# Side-chain swaps in an antibody Fv against a DUF1364 domain-containing protein

The starting design was an antibody Fv that could not be placed with confidence on its target, a DUF1364 domain-containing protein. All structures and binding effects described here were predicted by computation rather than measured in a laboratory.

Target sequence: MSHYRNEKLRRAVASLPCQAEDCGIEGQTQASHSNQLRDGKGMGIKAHDYRLAALCVACHQQIDQGRDLSRSERQERWDEAHRRTIGLLFERGLVVVK

Starting design: VH: QVQLQESGPGLVKPSETLSLTCTVSGFSVSTYFSHWVRQAPGKGLEWLGVILHAGGTSYNTPFTSRLTISVDTSKNQFSLKLSSVTAADTAVYYCARLKSWSFDHWGQGTLVTVSS VL: EIVLTQSPDFQSVTPKEKVTITCRASQSVSDTLHWYQQKPDQSPKLLIKHASTLLSGIPSRFSGSGSGTDFTLTINSLEAEDAATYYCQQGNRLPRTFGQGTKLEIK

Co-folded model of the target and the binder:
């Protein structure tokens, strides 16, 4: 099984503002992987690097473990942050199609 | 049913601190961020700031030295303090819920007048 | 900071006319641009989210379009109750910003 890994892409994602709903903090974001099995997540194995969201530590923790959100709500928030991250990577020219 | 309501003194003296509370029902202040927006008489809407997860804040640039936003999760409330006020801070102050990047519910607003 | 510039600032309008209000962003906001209506002495009311999605309970004479930097709010066949000030707002970046407002009055 081959996982997609791309350090330049991870650094590009980490350069973005937090894409969690309503956040937008700059300067301290992480390239946060999907926790979903369909994205290549396994025991001790991170998802593919094309399934990343730009999230600050606090928003990442709430999406992963927030008590006040259901599992479905957490997945929706992660998926939306991922969609926004992908859009912003293209809009800023950090990812291009050749 | 989502509701927000501002409360606090309507008159504040120059150089003192404006203090308001937003009481929220129909959602938890820990689930959705609540923002403060103000509107001077006859003027447009001005975003003031928000308190984020884990107590971090983001304030609009002109207010970074004077604005404090806080949350009390046990009372489902969040609060605004604006120090060193002048007549230019006279405005209607709103609290509002942001959801899906838009302000979908607003309080009724409270007029705060800064006057001697 | 993303500056939103609305046009016009003010318009006096005859009932049943079509009204167009524009909002131009200083940099791309993708589709994260929202429109509010504010009547005198009332709170703003969200009309349209994400450029073109009409909120439940808003009359179908309201519509929105655009993406990136150029956005339009349209009122087809204006009614007297539509006299209000309209604001665009971007949610793409902090700080959140509003356009300066467009006041519509009935002629």
């Amino acid at each position: 099984m081959s996982h997609y890994r791309n350090e330049k892409l991870r650094r590009a994602v980490a350069s973005l503002p937090c894409q969690a709903e309503d956040c937008g903090i700059e300067g301290q974001t992480q390239a946060s992987h999907s926790n979903q099995l369909r994205d290549g997540k396994g025991m001790g194995i991170k998802a593919h690097d094309y399934r990343l969201a730009a999230l600050c530590v606090a928003c990442h923790q709430q999406i992963d473990q927030g008590r006040d959100l259901s599992r479905s709500e957490r997945q929706e928030r992660w998926d939306e942050a991922h969609r926004r991250t992908i859009g912003l990577l293209f809009e800023r020219g950090l990812v291009v199609v050749k | 049913q989502v509701q927000l309501q501002e409360s606090g003194p309507g008159l504040v003296k120059p150089s003192e601190t404006l203090s308001l509370t937003c009481t929220v029902s129909g959602f938890s202040v820990s689930t959705y961020f609540s923002h403060w927006v103000r509107q001077a008489p006859g003027k447009g809407l001005e975003w003031l700031g928000v308190i984020l997860h884990a107590g971090g804040t983001s304030y609009n640039t002109p207010f970074t030295s004077r604005l404090t936003i806080s949350v009390d999760t046990s009372k489902n409330q969040f609060s605004l303090k604006l120090s060193s006020v002048t007549a230019a801070d006279t405005a209607v102050y709103y609290c509002a819920r942001l959801k899906s990047w838009s302000f979908d519910h607003w309080g009724q607003g409270t007029l705060v007048t800064v006057s001697s | 900071e993303i500056v939103l510039t609305q046009s016009p600032d003010f318009q006096s309008v005859t009932p049943k006319e079509k009204v167009t209000i524009t909002c131009r962003a200083s940099q791309s906001v993708s589709d994260t641009l929202h429109w509010y209506q504010q009547k005198p002495d009332q709170s703003p009311k969200l009309l349209i989210k994400h450029a073109s999605t009409l909120l439940s309970g808003i009359p179908s004479r309201f519509s929105g379009s655009g993406s990136g930097t150029d956005f339009t709010l349209t009122i087809n066949s204006l009614e007297a109750e539509d006299a209000a000030t309209y604001y665009c707002q971007q949610g793409n970046r902090l700080p959140r910003t509003f356009g300066q407002g467009t006041k519509l009055e009935i002629k």

The prefixes H: and L: mark the binder's heavy and light chains, and residues without a prefix belong to the target. Numbering is sequential along each chain. Each candidate carried a single swap in the parent sequence, meaning the best design up to that point.

## H:Leu98Arg

Replacing H:Leu98 in CDR-H3 with arginine was computed to be unfavorable, and the starting design remained the parent sequence. The swap exchanged a hydrophobic side chain for a longer, positively charged one. Neither version had a reliable placement on the target, so contacts could not explain the difference.

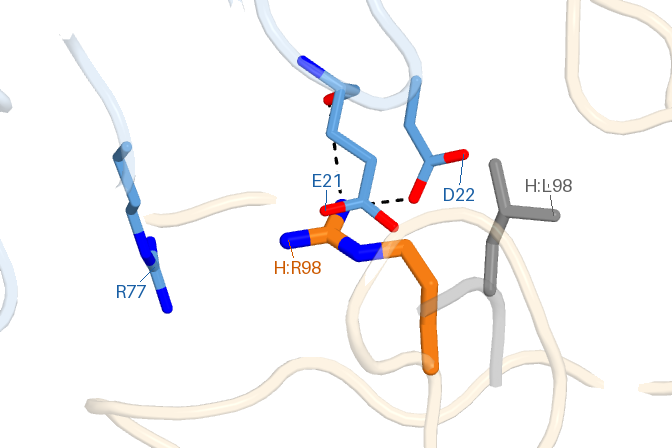
H:Leu98Arg with target Glu21, Asp22 and Arg77; in close-ups the old side chain is gray, the new one orange and the target's residues blue. In every panel, a dashed line is a polar contact in that particular model; only those that persist from model to model count as bonds in the text.

## H:Phe33Ser

With serine in place of H:Phe33 in CDR-H1, the modelled interaction got stronger. The Fv now took up a defined position, in which the serine hydrogen-bonded to Asp22 in a target loop. A small hydroxyl-bearing side chain probably suited this acidic spot better than a bulky ring. This candidate became the parent sequence.

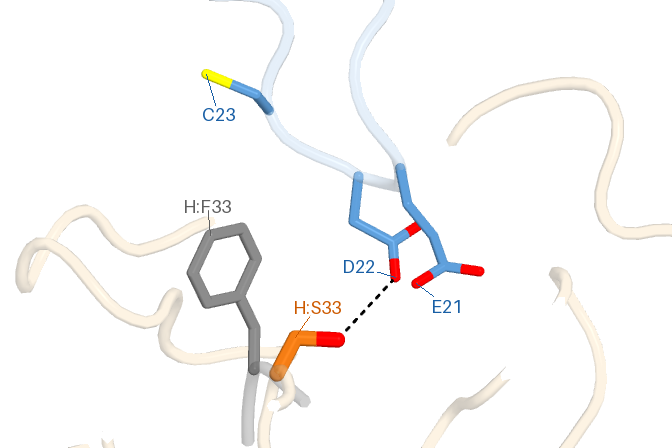
H:Phe33Ser with target Glu21, Asp22 and Cys23.

## L:Arg96Tyr

The CDR-L3 swap L:Arg96Tyr came out behind in the prediction and was dropped. Arginine had formed a salt bridge with Asp22. Tyrosine hydrogen-bonded to that aspartate and lay against it, but offered no positive charge, a likely reason for the setback. A hydrogen bond from L:Asn92 to target Arg84 also disappeared.

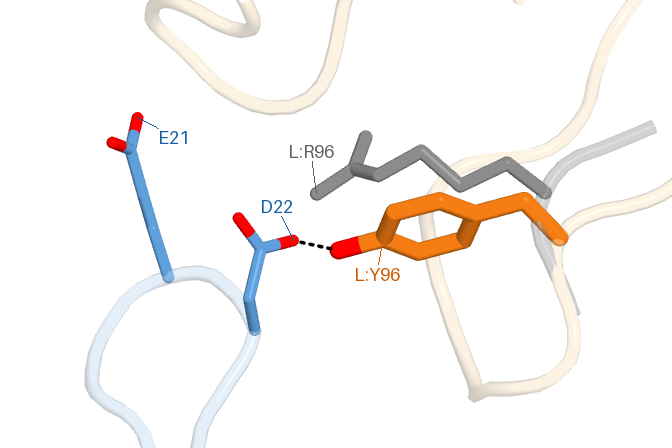
L:Arg96Tyr with target Glu21 and Asp22.

## H:Leu52Trp

Tryptophan at H:Leu52 in CDR-H2 was strongly disfavored by the calculation. The leucine had rested against Asp22 and Cys23, whereas the tryptophan candidate could no longer be positioned reliably. The large indole may have had no room so close to the target loop. Leucine stayed.

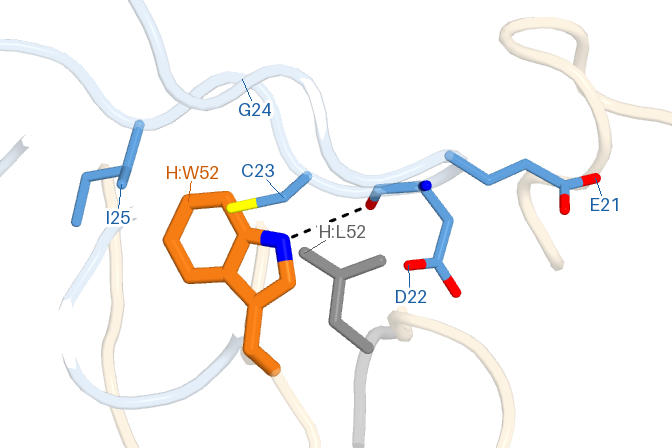
H:Leu52Trp with the target stretch from Glu21 to Ile25.

## L:Thr32Tyr

The candidate carrying L:Thr32Tyr in CDR-L1 came out ahead in the prediction. Threonine had made no lasting contact, but tyrosine lay against Glu80 and Arg84 on a target helix and hydrogen-bonded to both. Its greater reach apparently closed a gap. Elsewhere, H:Trp101 gained contact with Ala20, while H:Ser100 lost a backbone hydrogen bond to Glu21. The swap joined H:Phe33Ser in the parent sequence.

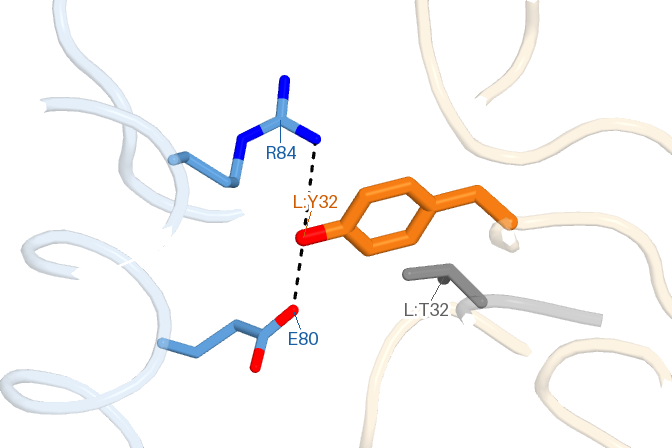
L:Thr32Tyr with target Glu80 and Arg84.

## H:His53Tyr

Changing H:His53 in CDR-H2 to tyrosine left the modelled interaction about the same. Histidine had touched the helical residues Cys59 and Gln62 and hydrogen-bonded to the latter; tyrosine kept the packing without the bond. H:Val50 gained contact with Asp22, and H:Thr31 lost its hydrogen bond to Asp68. These changes may have offset one another, and histidine was retained.

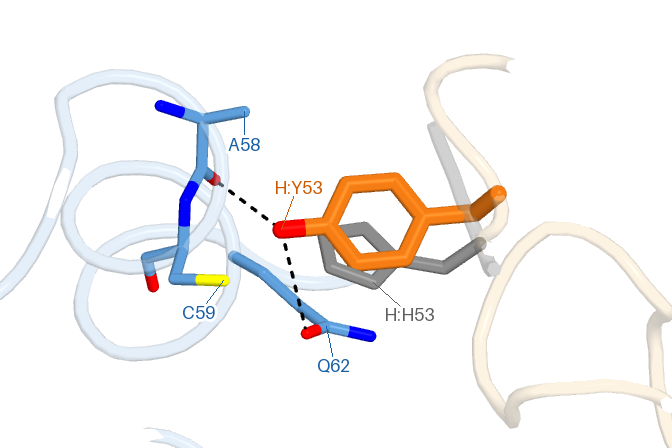
H:His53Tyr with target Ala58, Cys59 and Gln62.

## H:His53Thr

Threonine at the same position, H:His53Thr, was computed to be neutral and was not adopted. It preserved the hydrogen bond to Gln62 but gave up the ring's packing against Cys59 and Gln62. H:Thr31 also lost a backbone hydrogen bond to Gln62, and H:Ser33 its packing against Asp22. Taken with the tyrosine result, this suggested that either packing or a hydrogen bond could suffice here.

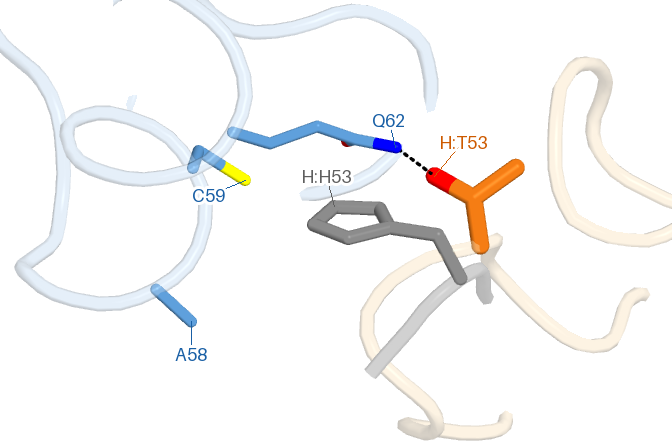
H:His53Thr with target Ala58, Cys59 and Gln62.

## H:Trp101Tyr

In CDR-H3, H:Trp101Tyr came out level with the parent sequence in the prediction. Tryptophan had spanned loop residues Ala20 and Glu21 and helix residues Glu80 and Arg84, with a backbone hydrogen bond to Glu21. Tyrosine lost that bond and the Ala20 contact but kept the rest, while H:Val50 came against Asp22. A smaller aromatic ring seemed adequate, although tryptophan stayed in place.

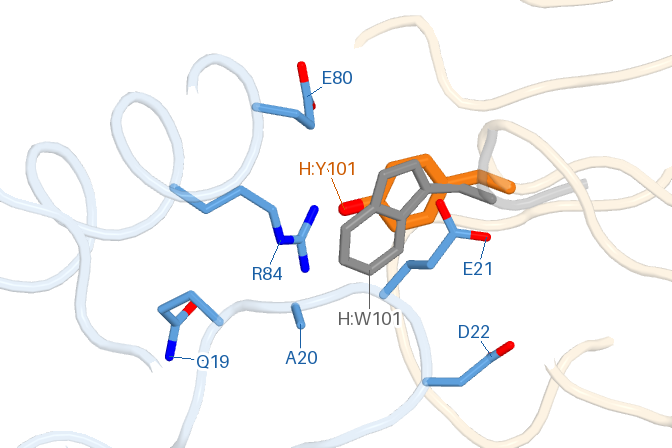
H:Trp101Tyr with target Gln19 to Asp22, Glu80 and Arg84.

## L:Leu94Val

The calculation neither favored nor disfavored L:Leu94Val in CDR-L3, so leucine was kept. Both side chains rested against Asp22, suggesting that the shorter one could do the same job. Around that aspartate, a packing contact was gained by H:Val50 and lost by H:Ser33.

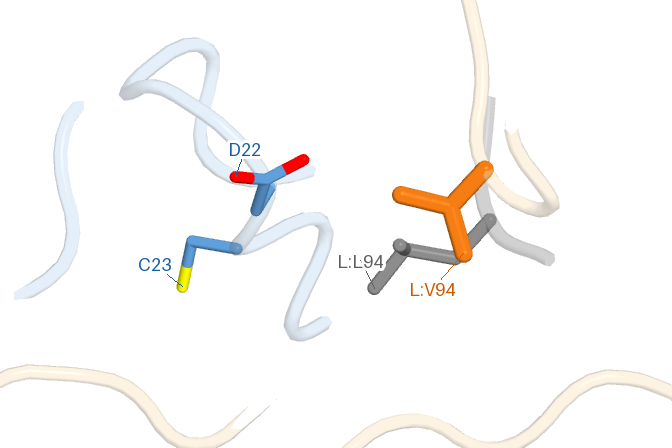
L:Leu94Val with target Asp22 and Cys23.

## H:Ser33Tyr

The modelled interaction got weaker when H:Ser33 became tyrosine. Serine had both touched Asp22 and hydrogen-bonded to it, while tyrosine only touched it. A restored backbone hydrogen bond between H:Ser100 and Glu21 did not make up the difference. Both phenylalanine and tyrosine had now trailed serine, pointing to a site poorly suited to large rings. Serine remained.

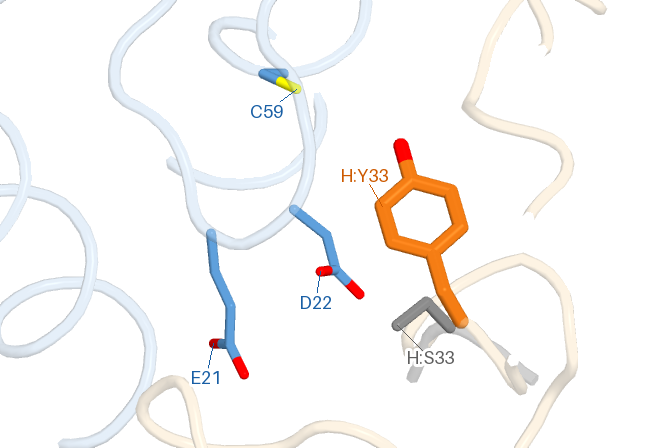
H:Ser33Tyr with target Glu21, Asp22 and Cys59.

## L:Asn92Gln

Lengthening L:Asn92 in CDR-L3 to glutamine made no appreciable difference to the prediction. Each residue held target Arg84 through both backbone and side-chain hydrogen bonds, so the extra methylene group appeared to be tolerated. The parent sequence kept asparagine.

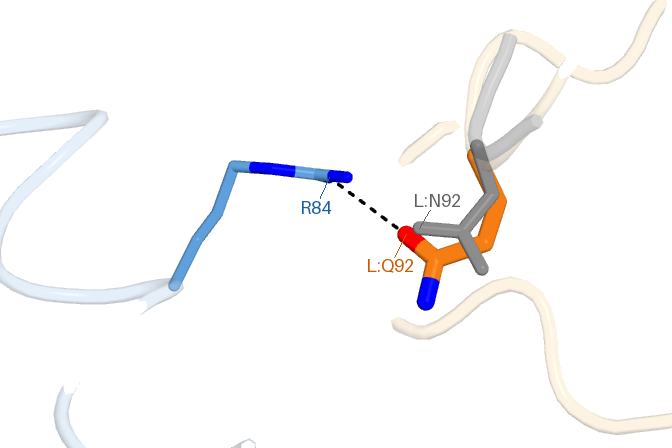
L:Asn92Gln with target Arg84.

## H:Thr31Arg

The CDR-H1 swap H:Thr31Arg was computed to be roughly neutral and was not carried forward. Arginine kept threonine's packing against Asp68 and Leu69 and its backbone hydrogen bond to Arg77. It added a salt bridge to Glu73 but lost the hydrogen bonds to Gln62 and Asp68, while H:Ser100 regained its backbone bond to Glu21. The new contacts seem only to have repaid those lost.

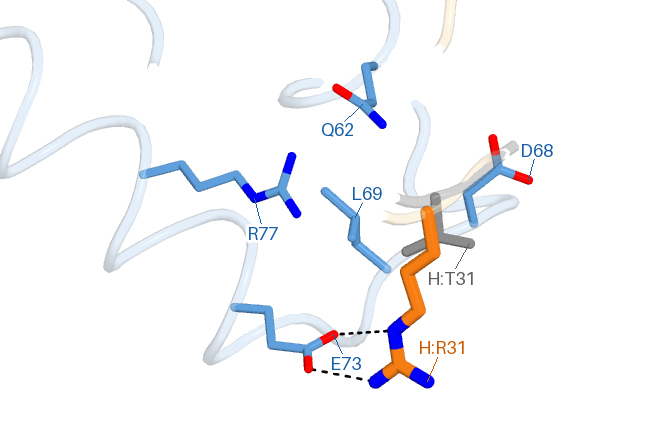
H:Thr31Arg with target Gln62, Asp68, Leu69, Glu73 and Arg77.

## H:Leu98Gln

Glutamine in place of H:Leu98 was disfavored by the calculation and set aside. It retained leucine's contact with Glu21 and added hydrogen bonds to Glu21 and Asp22. However, H:His35 lost its hydrogen bond to Asp22, and H:Thr31 lost those to Gln62 and Asp68. Fitting the long amide side chain may have disturbed the wider interface, outweighing the local gain.

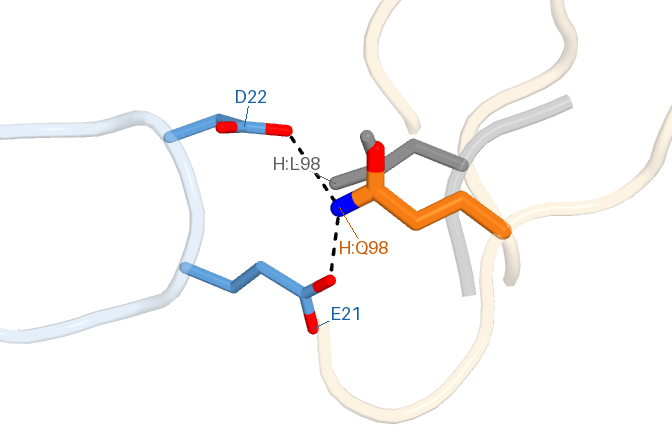
H:Leu98Gln with target Glu21 and Asp22.

## L:Asn92Pro

With L:Asn92Pro, the candidate came out far behind in the prediction. Asparagine had hydrogen-bonded to Arg84, but with proline no dependable arrangement of the complex emerged. Proline lacks both a polar side chain and a backbone NH, and its ring restricts the backbone, so it may have distorted CDR-L3. The swap was discarded.

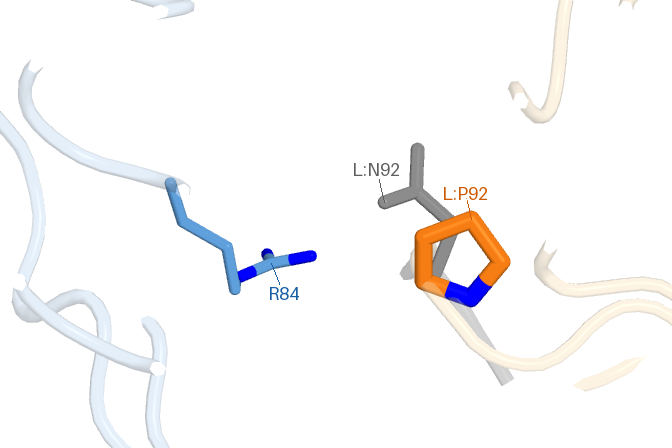
L:Asn92Pro with target Arg84.

## H:Trp101Lys

Exchanging H:Trp101 for lysine made the modelled interaction much weaker. Tryptophan had bridged the Glu21 loop and the helix bearing Glu80 and Arg84; with lysine, the Fv's placement became uncertain. Since tyrosine had been tolerated, a broad aromatic face probably mattered more here than a charge complementary to the glutamates. Tryptophan was retained.

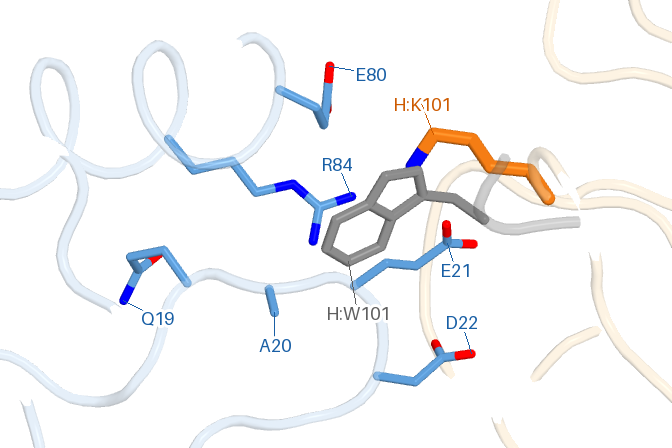
H:Trp101Lys with target Gln19 to Asp22, Glu80 and Arg84.

## H:His53Asn

The prediction was essentially unchanged by H:His53Asn, and histidine stayed. Like threonine, asparagine maintained the hydrogen bond to Gln62 without the packing against Cys59 and Gln62. This supported the view that the position accepted side chains of quite different sizes.

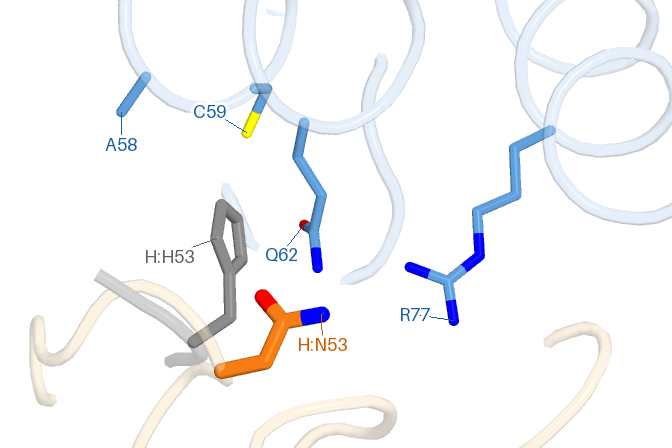
H:His53Asn with target Ala58, Cys59, Gln62 and Arg77.

## H:Leu98Thr

Replacing H:Leu98 with threonine was computed to be highly favorable. Where leucine had simply leaned on Glu21, threonine hydrogen-bonded to both Glu21 and Asp22. L:Arg96 gained a salt bridge to Glu21, although H:Ser33 lost its hydrogen bond and packing with Asp22. Glutamine had bonded to the same acidic pair yet fallen behind, so threonine's advantage probably lay in offering a polar group on a compact side chain. The swap entered the parent sequence.

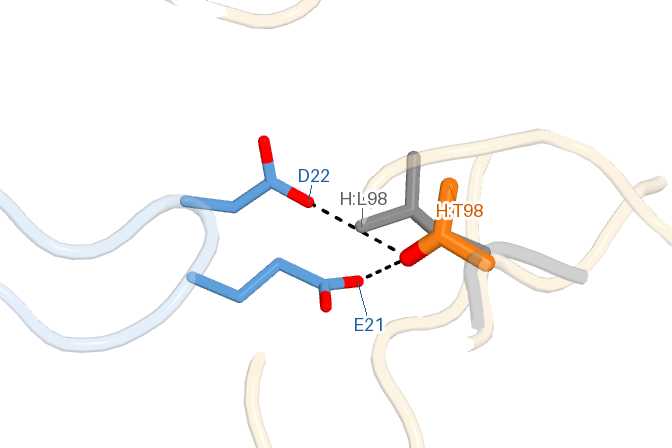
H:Leu98Thr with target Glu21 and Asp22.

## The design with H:Phe33Ser, H:Leu98Thr and L:Thr32Tyr

The best design of the series combined these three swaps. It came out far ahead of the start in the prediction, with a confidently modelled interface.

Final design: VH: QVQLQESGPGLVKPSETLSLTCTVSGFSVSTYSSHWVRQAPGKGLEWLGVILHAGGTSYNTPFTSRLTISVDTSKNQFSLKLSSVTAADTAVYYCARTKSWSFDHWGQGTLVTVSS VL: EIVLTQSPDFQSVTPKEKVTITCRASQSVSDYLHWYQQKPDQSPKLLIKHASTLLSGIPSRFSGSGSGTDFTLTINSLEAEDAATYYCQQGNRLPRTFGQGTKLEIK

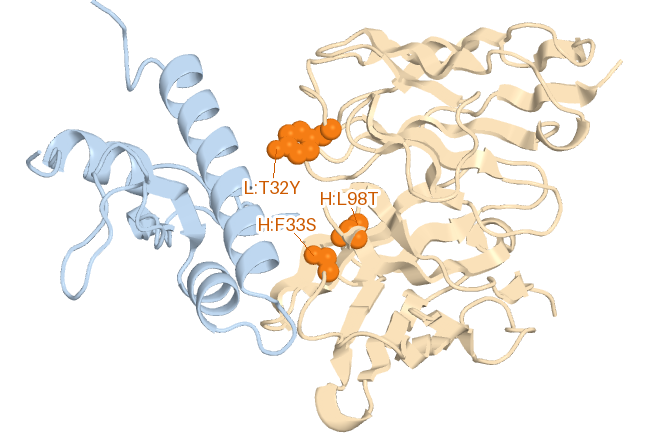
The whole final complex, with the target pale blue, the binder pale orange and the side chains that differ from the start as orange spheres.

## What this target wants from a binder

The predictions favored a binder that surrounded the target's acidic Glu21 and Asp22 with hydrogen-bond donors and a well-placed positive charge. Compact H:Thr98 bonded to both, H:His35 bonded to Asp22, and L:Arg96 supplied the salt bridges. Aliphatic H:Val50, H:Leu52 and L:Leu94 lined the same loop. H:Ser33 no longer made a steady contact in the final design, so its value may have lain in being small.

At target Glu80 and Arg84, the calculation favored aromatic side chains: L:Tyr32, and tryptophan or tyrosine at H:101. An amide at L:92, either asparagine or glutamine, added hydrogen bonds to Arg84. Elsewhere, H:Lys99 paired with Glu73, while H:Ser30, H:Thr31 and H:His53 engaged Gln62. The swaps tried at H:31 and H:53 were tolerated but brought no predicted gain.

The predictions argued against large rings at H:33 and H:52, long side chains at H:98, loss of the charge at L:96, lysine at H:101 and proline at L:92. Added hydrogen bonds or salt bridges did not guarantee a stronger modelled interaction; they appeared to help when the side chain also fitted its space and left most of the surrounding contacts intact.